The target is a bacterial single-stranded DNA-binding protein.

Target sequence: MASDNQITIVGNLTDDPELRYTANGAAVANFRVAYSTRIRDAAGNWTDGDTSFFTINCWRSLAENAAETLTRGSRVVVTGRLKQRSWENQEGEKRTVVEIEADDLGPSLKWATASVTKTSRSSSASSGGDWGAAVAAPVGASTDNEETPLDAG

Starting binder sequence: SMNIEELMGKALNKFFEKNPDASENKVDIFAFSALNYLEHMGAEGKSLKEQYELVEEAARLMRQGVPKEEIEEFLEILREVIEEELRQ

The two are predicted to dock like this:
């Protein structure tokens, strides 16, 4: 059983997720999430401190769903396994870098609403490629097929 | 002999020596992502040359937010560090 630390973070995407596929066809999406800490200034007021960046990796269907759902600036909640590595920089200081391999994620609803579309099994019929016969014409469906879909993911 | 993680650290140090104004939290974050990619791909037993090829793939798959020219310079430095190690 893996003993990786679970972590949940909330922050904003720095760029659109880039959906890529490995040579074997596995989907992967990689993106960074910015999070600013809160600190007290000399007057005792809360203000933004340093900004942290977490690299998020998503695989397979989660990657595809993330790329379809999220864009630059999207606020996201990510939960996953923390991956940590360290190295010593040129000044002899130890640097620690972290990445999250996502187990799940979703848009933050603190400032937004979302519509959810569940994936479903493809058929209630038996197997056997029962694509419906080509419909001669969908009656009443005079829909222009625009080339500019809003879901770029 | 050094493994890919140690060679990555050496390459990071050389990169920042050549680029003292480069922002932390970019190329180092990429290097970390590349090491995790190698782990995900089960690359522990592969040669350094094969591992380097996977790092190049990681640059294609996981560059989000890191400038292309910085990744390209880092990859060149890493290749040189690996080649030096292999000439031992």
């Amino acid at each position: 059983m893996a003993s990786d630390n679970q972590i949940t973070i909330v922050g904003n995407l720095t760029d659109d997720p880039e959906l890529r596929y490995t040579a074997n066809g596995a989907a992967v999406a990689n993106f960074r999430v910015a999070y600013s800490t809160r600190i007290r200034d000399a007057a005792g007021n809360w203000t933004d401190g340093d900004t942290s960046f977490f690299t998020i990796n998503c695989w397979r269907s989660l990657a595809e769903n993330a790329a379809e759902t999220l864009t630059r600036g999207s606020r996201v909640v990510v939960t996953g396994r923390l991956k940590q590595r360290s190295w010593e920089n040129q000044e002899g200081e130890k640097r620690t870098v972290v990445e999250i391999e996502a187990d799940d994620l979703g848009p933050s609803l603190k400032w937004a609403t979302a519509s959810v579309t569940k994936t479903s099994r493809s058929s209630s019929a038996s197997s056997g490629g029962d694509w419906g016969a080509a419909v001669a014409a969908p009656v009443g469906a005079s829909t222009d097929n625009e080339e500019t879909p809003l879901d770029a993911g | 002999s050094m493994n890919i993680e140690e060679l990555m650290g050496k390459a990071l140090n050389k990169f920042f020596e050549k680029n003292p104004d480069a922002s932390e939290n970019k190329v180092d974050i990429f290097a970390f992502s590349a090491l995790n990619y190698l782990e995900h791909m089960g690359a522990e037993g592969k040669s350094l040359k094969e591992q380097y090829e996977l790092v190049e793939e990681a640059a294609r798959l996981m560059r989000q937010g890191v400038p292309k020219e910085e990744i390209e310079e880092f990859l060149e430095i890493l290749r040189e560090v690996i080649e030096e190690e292999l000439r031992q």

All structures and outcomes here come from prediction rather than measurement, and real binding may differ.

The first design puts proline in place of Gly9, a residue in the binder's first helix that only grazes the target's Trp87. Honestly, the mutant looks like a predicted improvement. Pro9 packs against Trp87, probably because its ring offers a nonpolar surface that glycine lacks. This design becomes the reference, the baseline for further mutations.

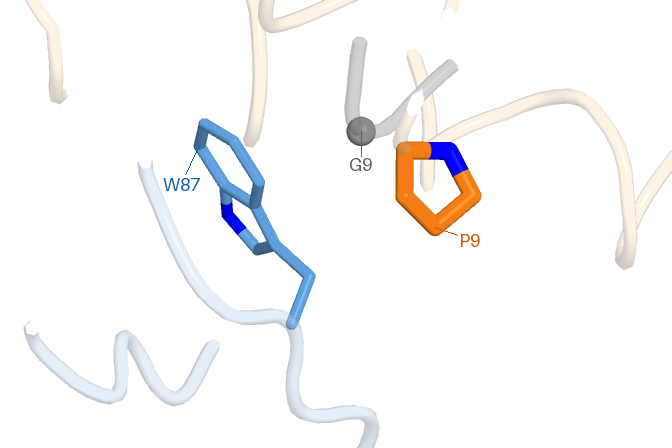
Proline in place of Gly9 beside the target's Trp87, with the old side chain gray, the new one orange and target residues blue. Here and below, any dashes link polar atoms that lie close in one sampled model; the description keeps to bonds found in a majority of the models.

In the second helix, glycine goes in place of Asp28 and asparagine in place of Phe32. Asp28 lies against the target's Trp87 and pairs with its Arg95, while Phe32 rests on its Arg85, Trp87 and Val97. With both mutations, predicted binding improves. Gly28 makes little contact, but Asn32 hydrogen-bonds to the target's Arg85 and Lys83 backbone while still touching Val97. A small amide may suit this exposed strand better than a ring, though the two mutations share the credit. Both carry forward into the new reference.

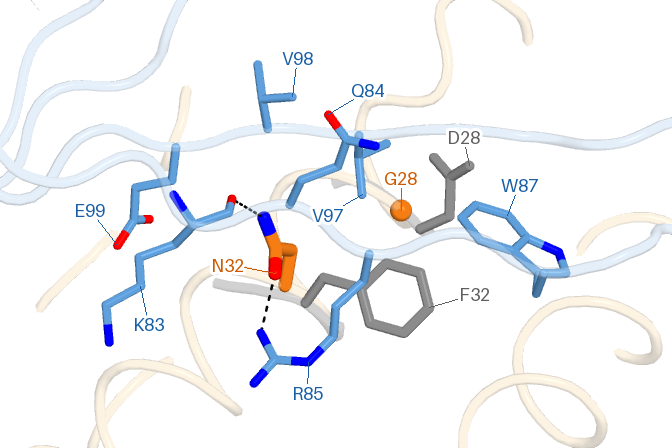
Glycine in place of Asp28 and asparagine in place of Phe32, near the target's Lys83, Arg85, Trp87 and Val97.

Next come arginine in place of Lys14, glutamate in place of Asn25 and phenylalanine in place of Tyr37. Lys14 has no lasting target contact, Asn25 brushes the target's Thr96 and Val97, and Tyr37 leans on its Trp59. Within the binder, these changes increase predicted affinity. Arg14 stays out of contact, Glu25 forms a salt bridge with the target's Arg32, and Phe37 reaches its Thr22 as well as Trp59. The charge pair and broader packing could each help. All three mutations join the reference.

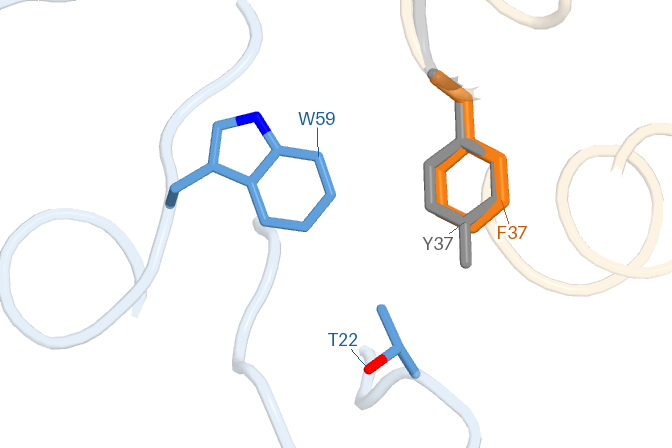
Phenylalanine in place of Tyr37, with the target's Thr22 and Trp59.

Another design has phenylalanine in place of Asn32, which bonds to the target's Lys83 and Arg85, and serine in place of His40, which sits against its Trp59. Frankly, the mutant looks like a large step backward in the prediction. Ser40 still touches Trp59, and Phe32 spreads over the target's Arg85, Ser86, Trp87 and Val97 without hydrogen bonding. Losing those bonds is a likely cost, although the smaller residue at 40 may contribute.

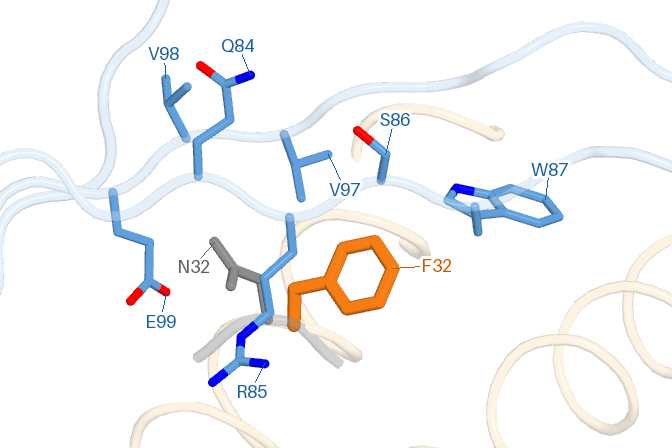
Phenylalanine in place of Asn32, near the target's Arg85, Ser86, Trp87 and Val97.

Now tyrosine goes in place of Met8, valine in place of Leu61 and glutamate in place of Lys68. Only Leu61, in the third helix, holds steady contacts, with the target's Arg20 and Thr22. With this trio, modelled binding weakens. Val61 keeps Arg20 but loses Thr22, and the other two remain out of contact. Shorter reach might matter, but this design cannot separate the three effects.

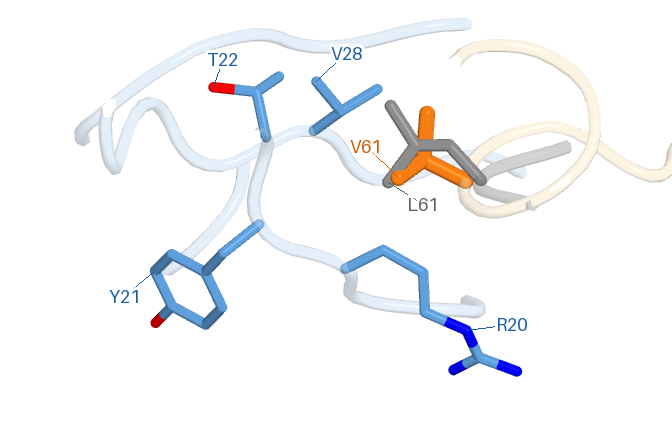
Valine in place of Leu61, near the target's Arg20, Thr22 and Val28.

Along the second helix, a design places tryptophan in place of Asn32, histidine in place of Asn36 and valine in place of His40. Both asparagines bond to the target's Arg85, Asn36 also bonds to its Glu99, and His40 meets its Trp59. These changes sharply decrease expected affinity. No reliable bound arrangement emerges, so new contacts cannot be read. Bulkier residues may disrupt the hydrogen-bond network.

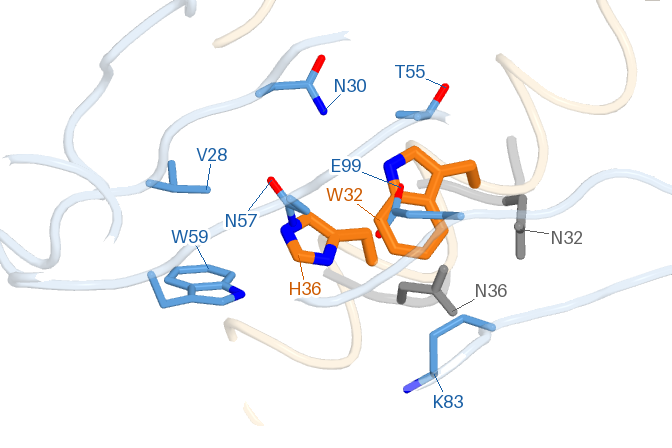
Tryptophan in place of Asn32 and histidine in place of Asn36, laid onto the reference pose near the target's Thr55, Trp59, Lys83 and Glu99.

Tyrosine in place of Met8, a first-helix residue without steady target contact, is then tried alone. This mutant looks like a predicted step backward. Tyr8 makes no lasting contact either, but neighboring Pro9 loses its packing on the target's Trp87, suggesting an indirect effect on how the helix sits. Tyr8 could also account for the decline in the earlier trio, so Val61 need not be to blame.

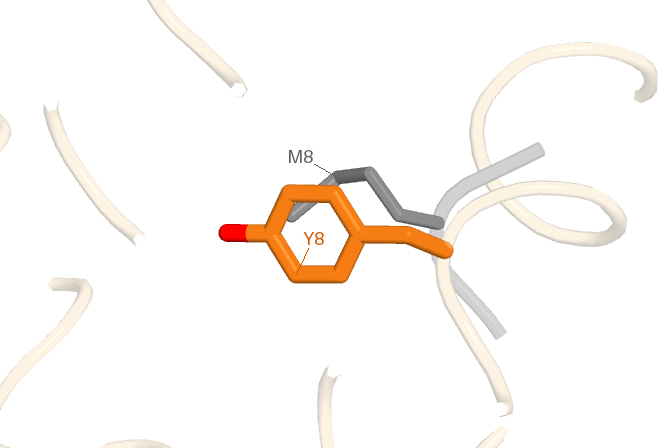
Tyrosine in place of Met8, with no target residue close enough to draw.

The next design has aspartate in place of Glu25, isoleucine in place of Ser33 and valine in place of Ile82. Glu25 pairs with the target's Arg32, Ser33 hydrogen-bonds to its Glu99, and Ile82 has no steady contact. With these mutations, computed binding weakens greatly. Asp25 loses the salt bridge, Ile33 only skims the target's Thr55 and Glu99, and Val82 stays uninvolved. Losing two polar links is a plausible cause.

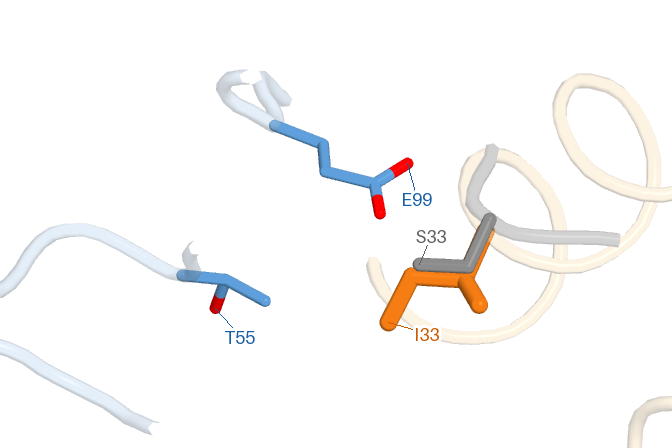
Isoleucine in place of Ser33, with the target's Thr55 and Glu99.

Tyrosine in place of Met8 returns alongside glycine in place of Gln64. Met8 makes no steady contact, while Gln64, in a binder loop, hydrogen-bonds to the target's Asn30. The two changes decrease predicted affinity. That bond disappears, and Pro9 again loses the target's Trp87. Because Tyr8 alone also sets the design back, the value of Gln64 remains uncertain.

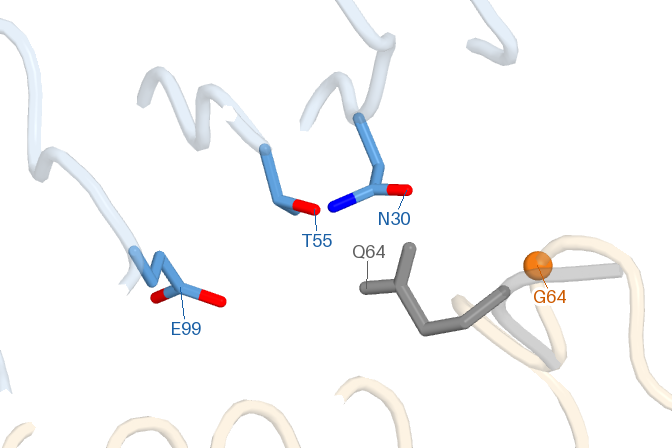
Glycine in place of Gln64, near the target's Asn30, Thr55 and Glu99.

In the fourth helix, tyrosine goes in place of Glu72, which has no lasting contact with the target. Honestly, the mutant looks like a major predicted setback. The binder cannot be placed with confidence, and the contacts do not explain why.

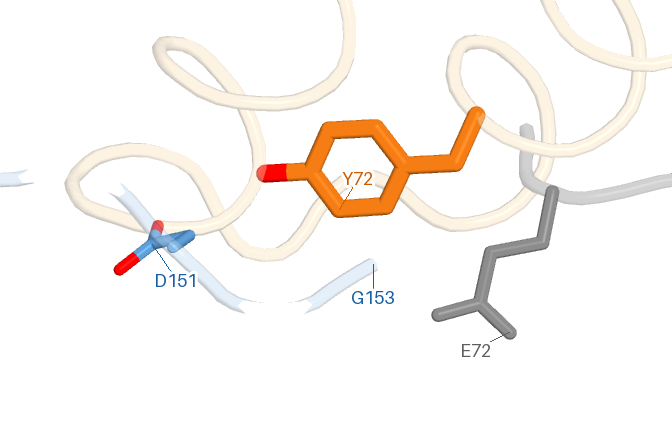
Tyrosine in place of Glu72, laid onto the reference pose near the target's Asp151 and Gly153.

Three second-helix acids change together, with leucine in place of Glu24, aspartate in place of Glu25 and proline in place of Glu39. Glu24 engages the target's Asn89 and Arg95, Glu25 its Arg32, and Glu39 its Lys83 and Arg85. With all three, modelled binding holds about steady. The binder shifts: Leu24 packs on the target's Trp87, Asn89 and Arg95, Asp25 pairs with Arg95, and Pro39 makes no steady contact. Added binder contacts around Trp87 may offset the lost salt bridges. The reference is unchanged.

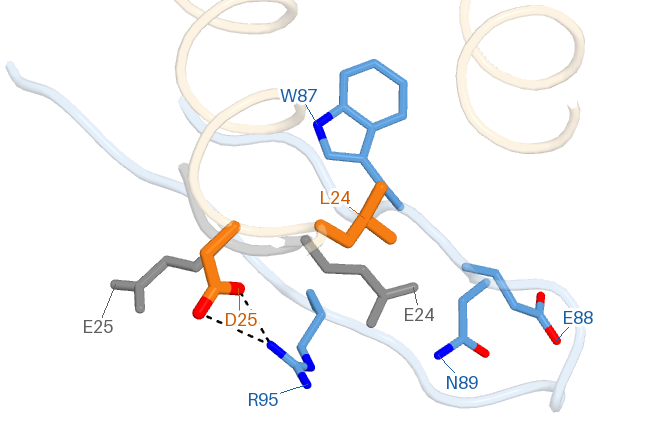
Leucine in place of Glu24 and aspartate in place of Glu25, with the old binder laid onto the new pose near the target's Trp87, Asn89 and Arg95.

Another design sets leucine in place of Pro9, which rests on the target's Trp87, and glycine in place of Glu39, the partner of its Lys83 and Arg85. These changes greatly lower expected affinity, and no dependable pose is found. Lost charge pairing, a more flexible helix or a poor fit at Trp87 could each be responsible.

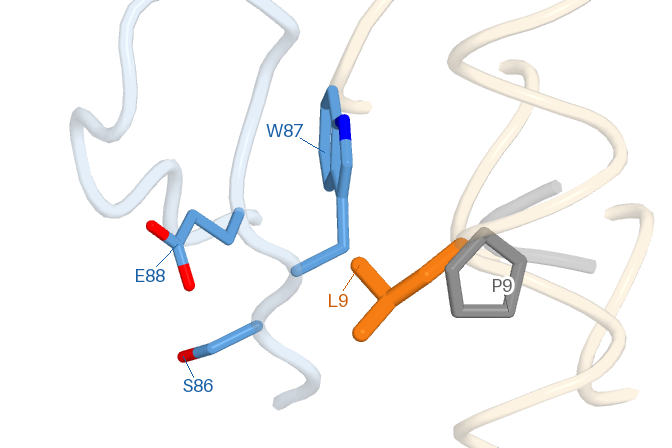
Leucine in place of Pro9, laid onto the reference pose beside the target's Ser86, Trp87 and Glu88.

Methionine in place of Pro9 is paired with histidine in place of Asn36. Pro9 touches the target's Trp87, while Asn36 packs on its Lys83 and bonds to its Arg85 and Glu99. The mutant looks like a large predicted step backward. Met9 retains Trp87 and His36 retains Lys83, but both hydrogen bonds from position 36 vanish. That loss is the likelier cause, although neither mutation is tested alone.

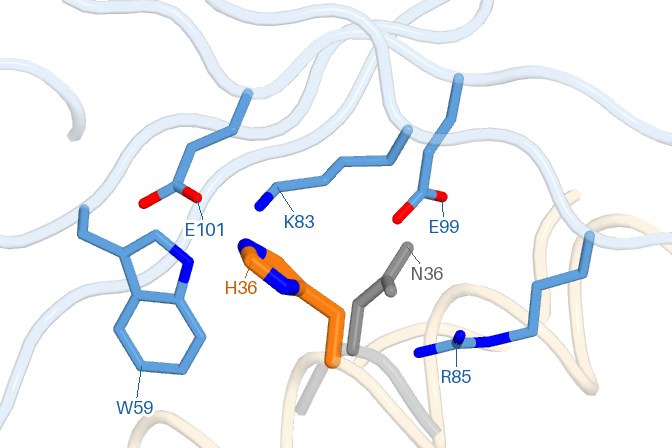
Histidine in place of Asn36, near the target's Lys83, Arg85 and Glu99.

Next are isoleucine in place of Ser33, alanine in place of Glu39 and proline in place of Arg60. Ser33 bonds to the target's Glu99, Glu39 pairs with its Lys83 and Arg85, and Arg60 just brushes its Arg20. With these mutations, predicted binding falls steeply, leaving no trustworthy pose. Two polar partners are removed, and proline may also distort the third helix.

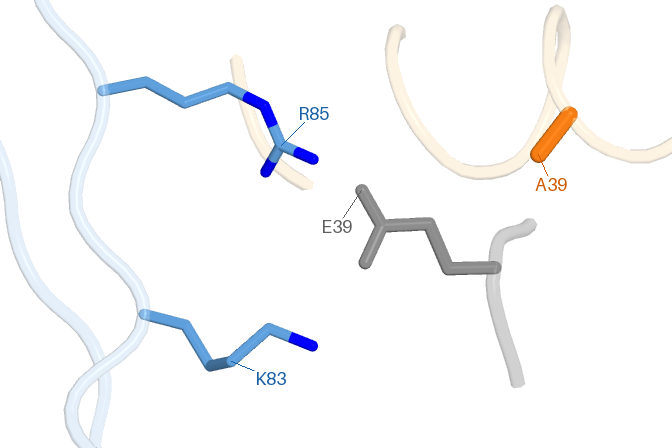
Alanine in place of Glu39, laid onto the reference pose with the target's Lys83 and Arg85.

A further design has asparagine in place of Glu17, tyrosine in place of Ser33 and histidine in place of Leu61. Glu17 grazes the target's Gln90, Ser33 bonds to its Glu99, and Leu61 covers its Arg20 and Thr22. The changes markedly decrease computed affinity. Asn17 stays peripheral, while His61 trades Thr22 for the target's Val28 and Asn30. Tyr33 packs on the target's Asn57 and Glu99, but neither it nor the binder's Asn36 now bonds to Glu99. As with isoleucine, bulk at 33 seems a poor substitute for serine's small hydroxyl.

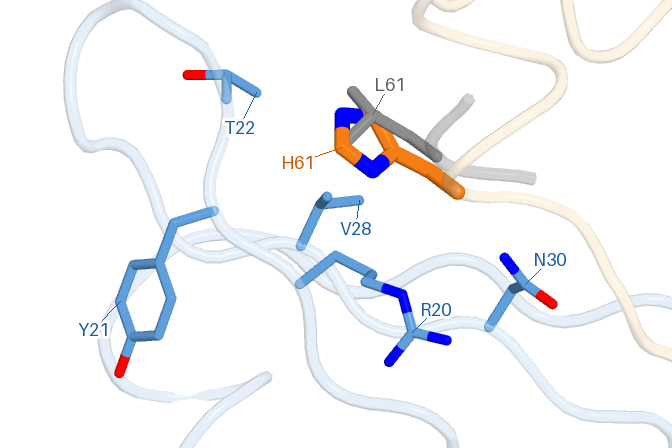
Histidine in place of Leu61, near the target's Arg20, Thr22, Val28 and Asn30.

Tyrosine then goes in place of both Glu5 and Met62. Glu5 forms a salt bridge with the target's Arg85, while Met62, in a loop, lightly touches its Val28, Asn30 and Asn57. Honestly, the predicted result looks like a wash. Tyr5 gives up the salt bridge, whereas Tyr62 packs on all three of its neighbors and hydrogen-bonds to Asn57. Gain and loss may cancel, and neither mutation is kept.

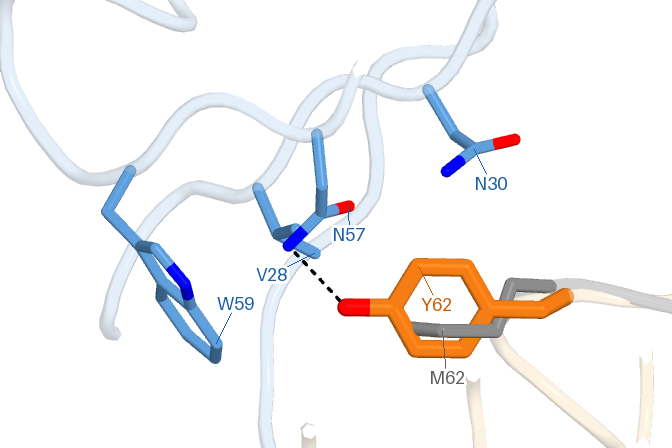
Tyrosine in place of Met62, with the target's Val28, Asn30, Asn57 and Trp59.

Glutamate in place of Lys68, a fourth-helix residue with no steady target contact, is tried alone. With this mutation, expected binding holds roughly steady. Glu68 also stays out of contact, which probably explains why reversing the charge matters little. The reference stands.

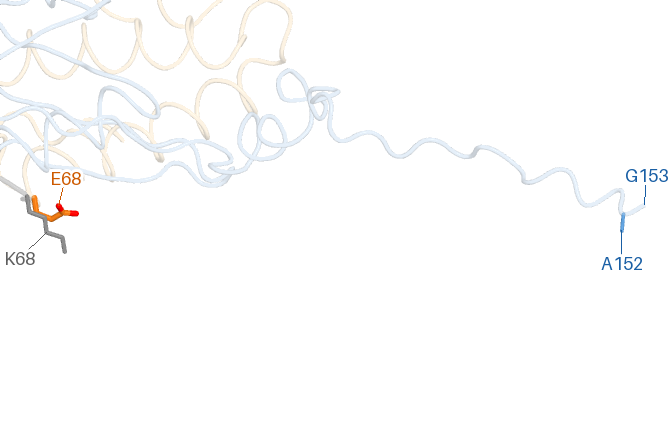
Glutamate in place of Lys68, near the target's Ala152 and Gly153.

Lysine in place of Glu39 changes the residue that pairs with the target's Lys83 and Arg85. Within the binder, this change strongly decreases predicted affinity. Both salt bridges are lost and Lys39 sits close to Arg85, so attraction probably turns into repulsion.

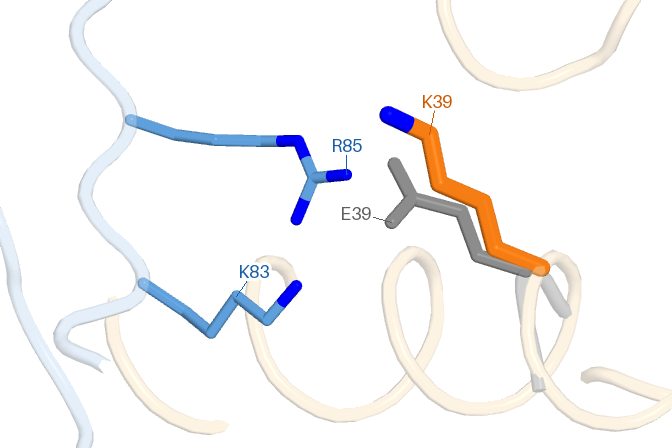
Lysine in place of Glu39, with the target's Lys83 and Arg85.

The best design overall is the third, which is predicted to bind far better than the start. It carries Pro9, Arg14, Glu25, Gly28, Asn32 and Phe37, and its interface is modelled with confidence.

Final binder sequence: SMNIEELMPKALNRFFEKNPDASEEKVGIFANSALNFLEHMGAEGKSLKEQYELVEEAARLMRQGVPKEEIEEFLEILREVIEEELRQ

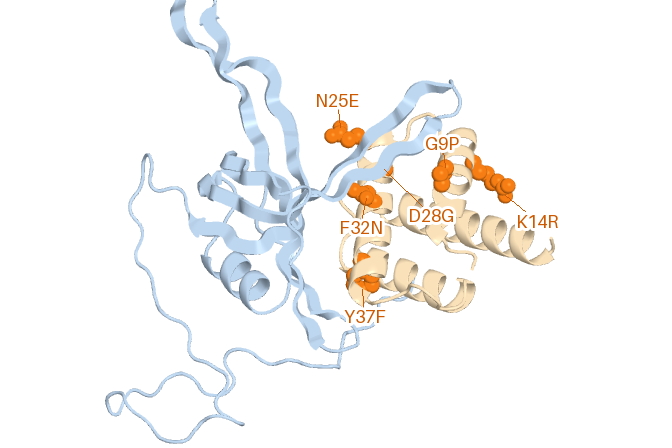
The final complex, with the target pale blue, the binder pale orange and side chains that differ from the start as orange spheres.

For this target, the predictions favor a second helix that presents small polar groups to the target's Lys83, Arg85 and Glu99: asparagine at binder positions 32 and 36, and serine at 33. Around that center they favor glutamates facing basic target residues, with 39 at Lys83 and Arg85, 25 at Arg32, 24 at Arg95 and 5 at Arg85, though some can be traded away when other contacts form. Packing flanks this network, with the binder's Pro9 and Leu12 on the target's Trp87, Phe37 and His40 on its Trp59, and Leu61 on its Arg20 and Thr22.

The predictions disfavor a positive charge at binder position 39 and bulky residues at 32, 33 and 36, although the evidence on bulk comes from combined mutations. They also disfavor tyrosine at 8 or 72, even though neither position makes steady contact with the target in the best design.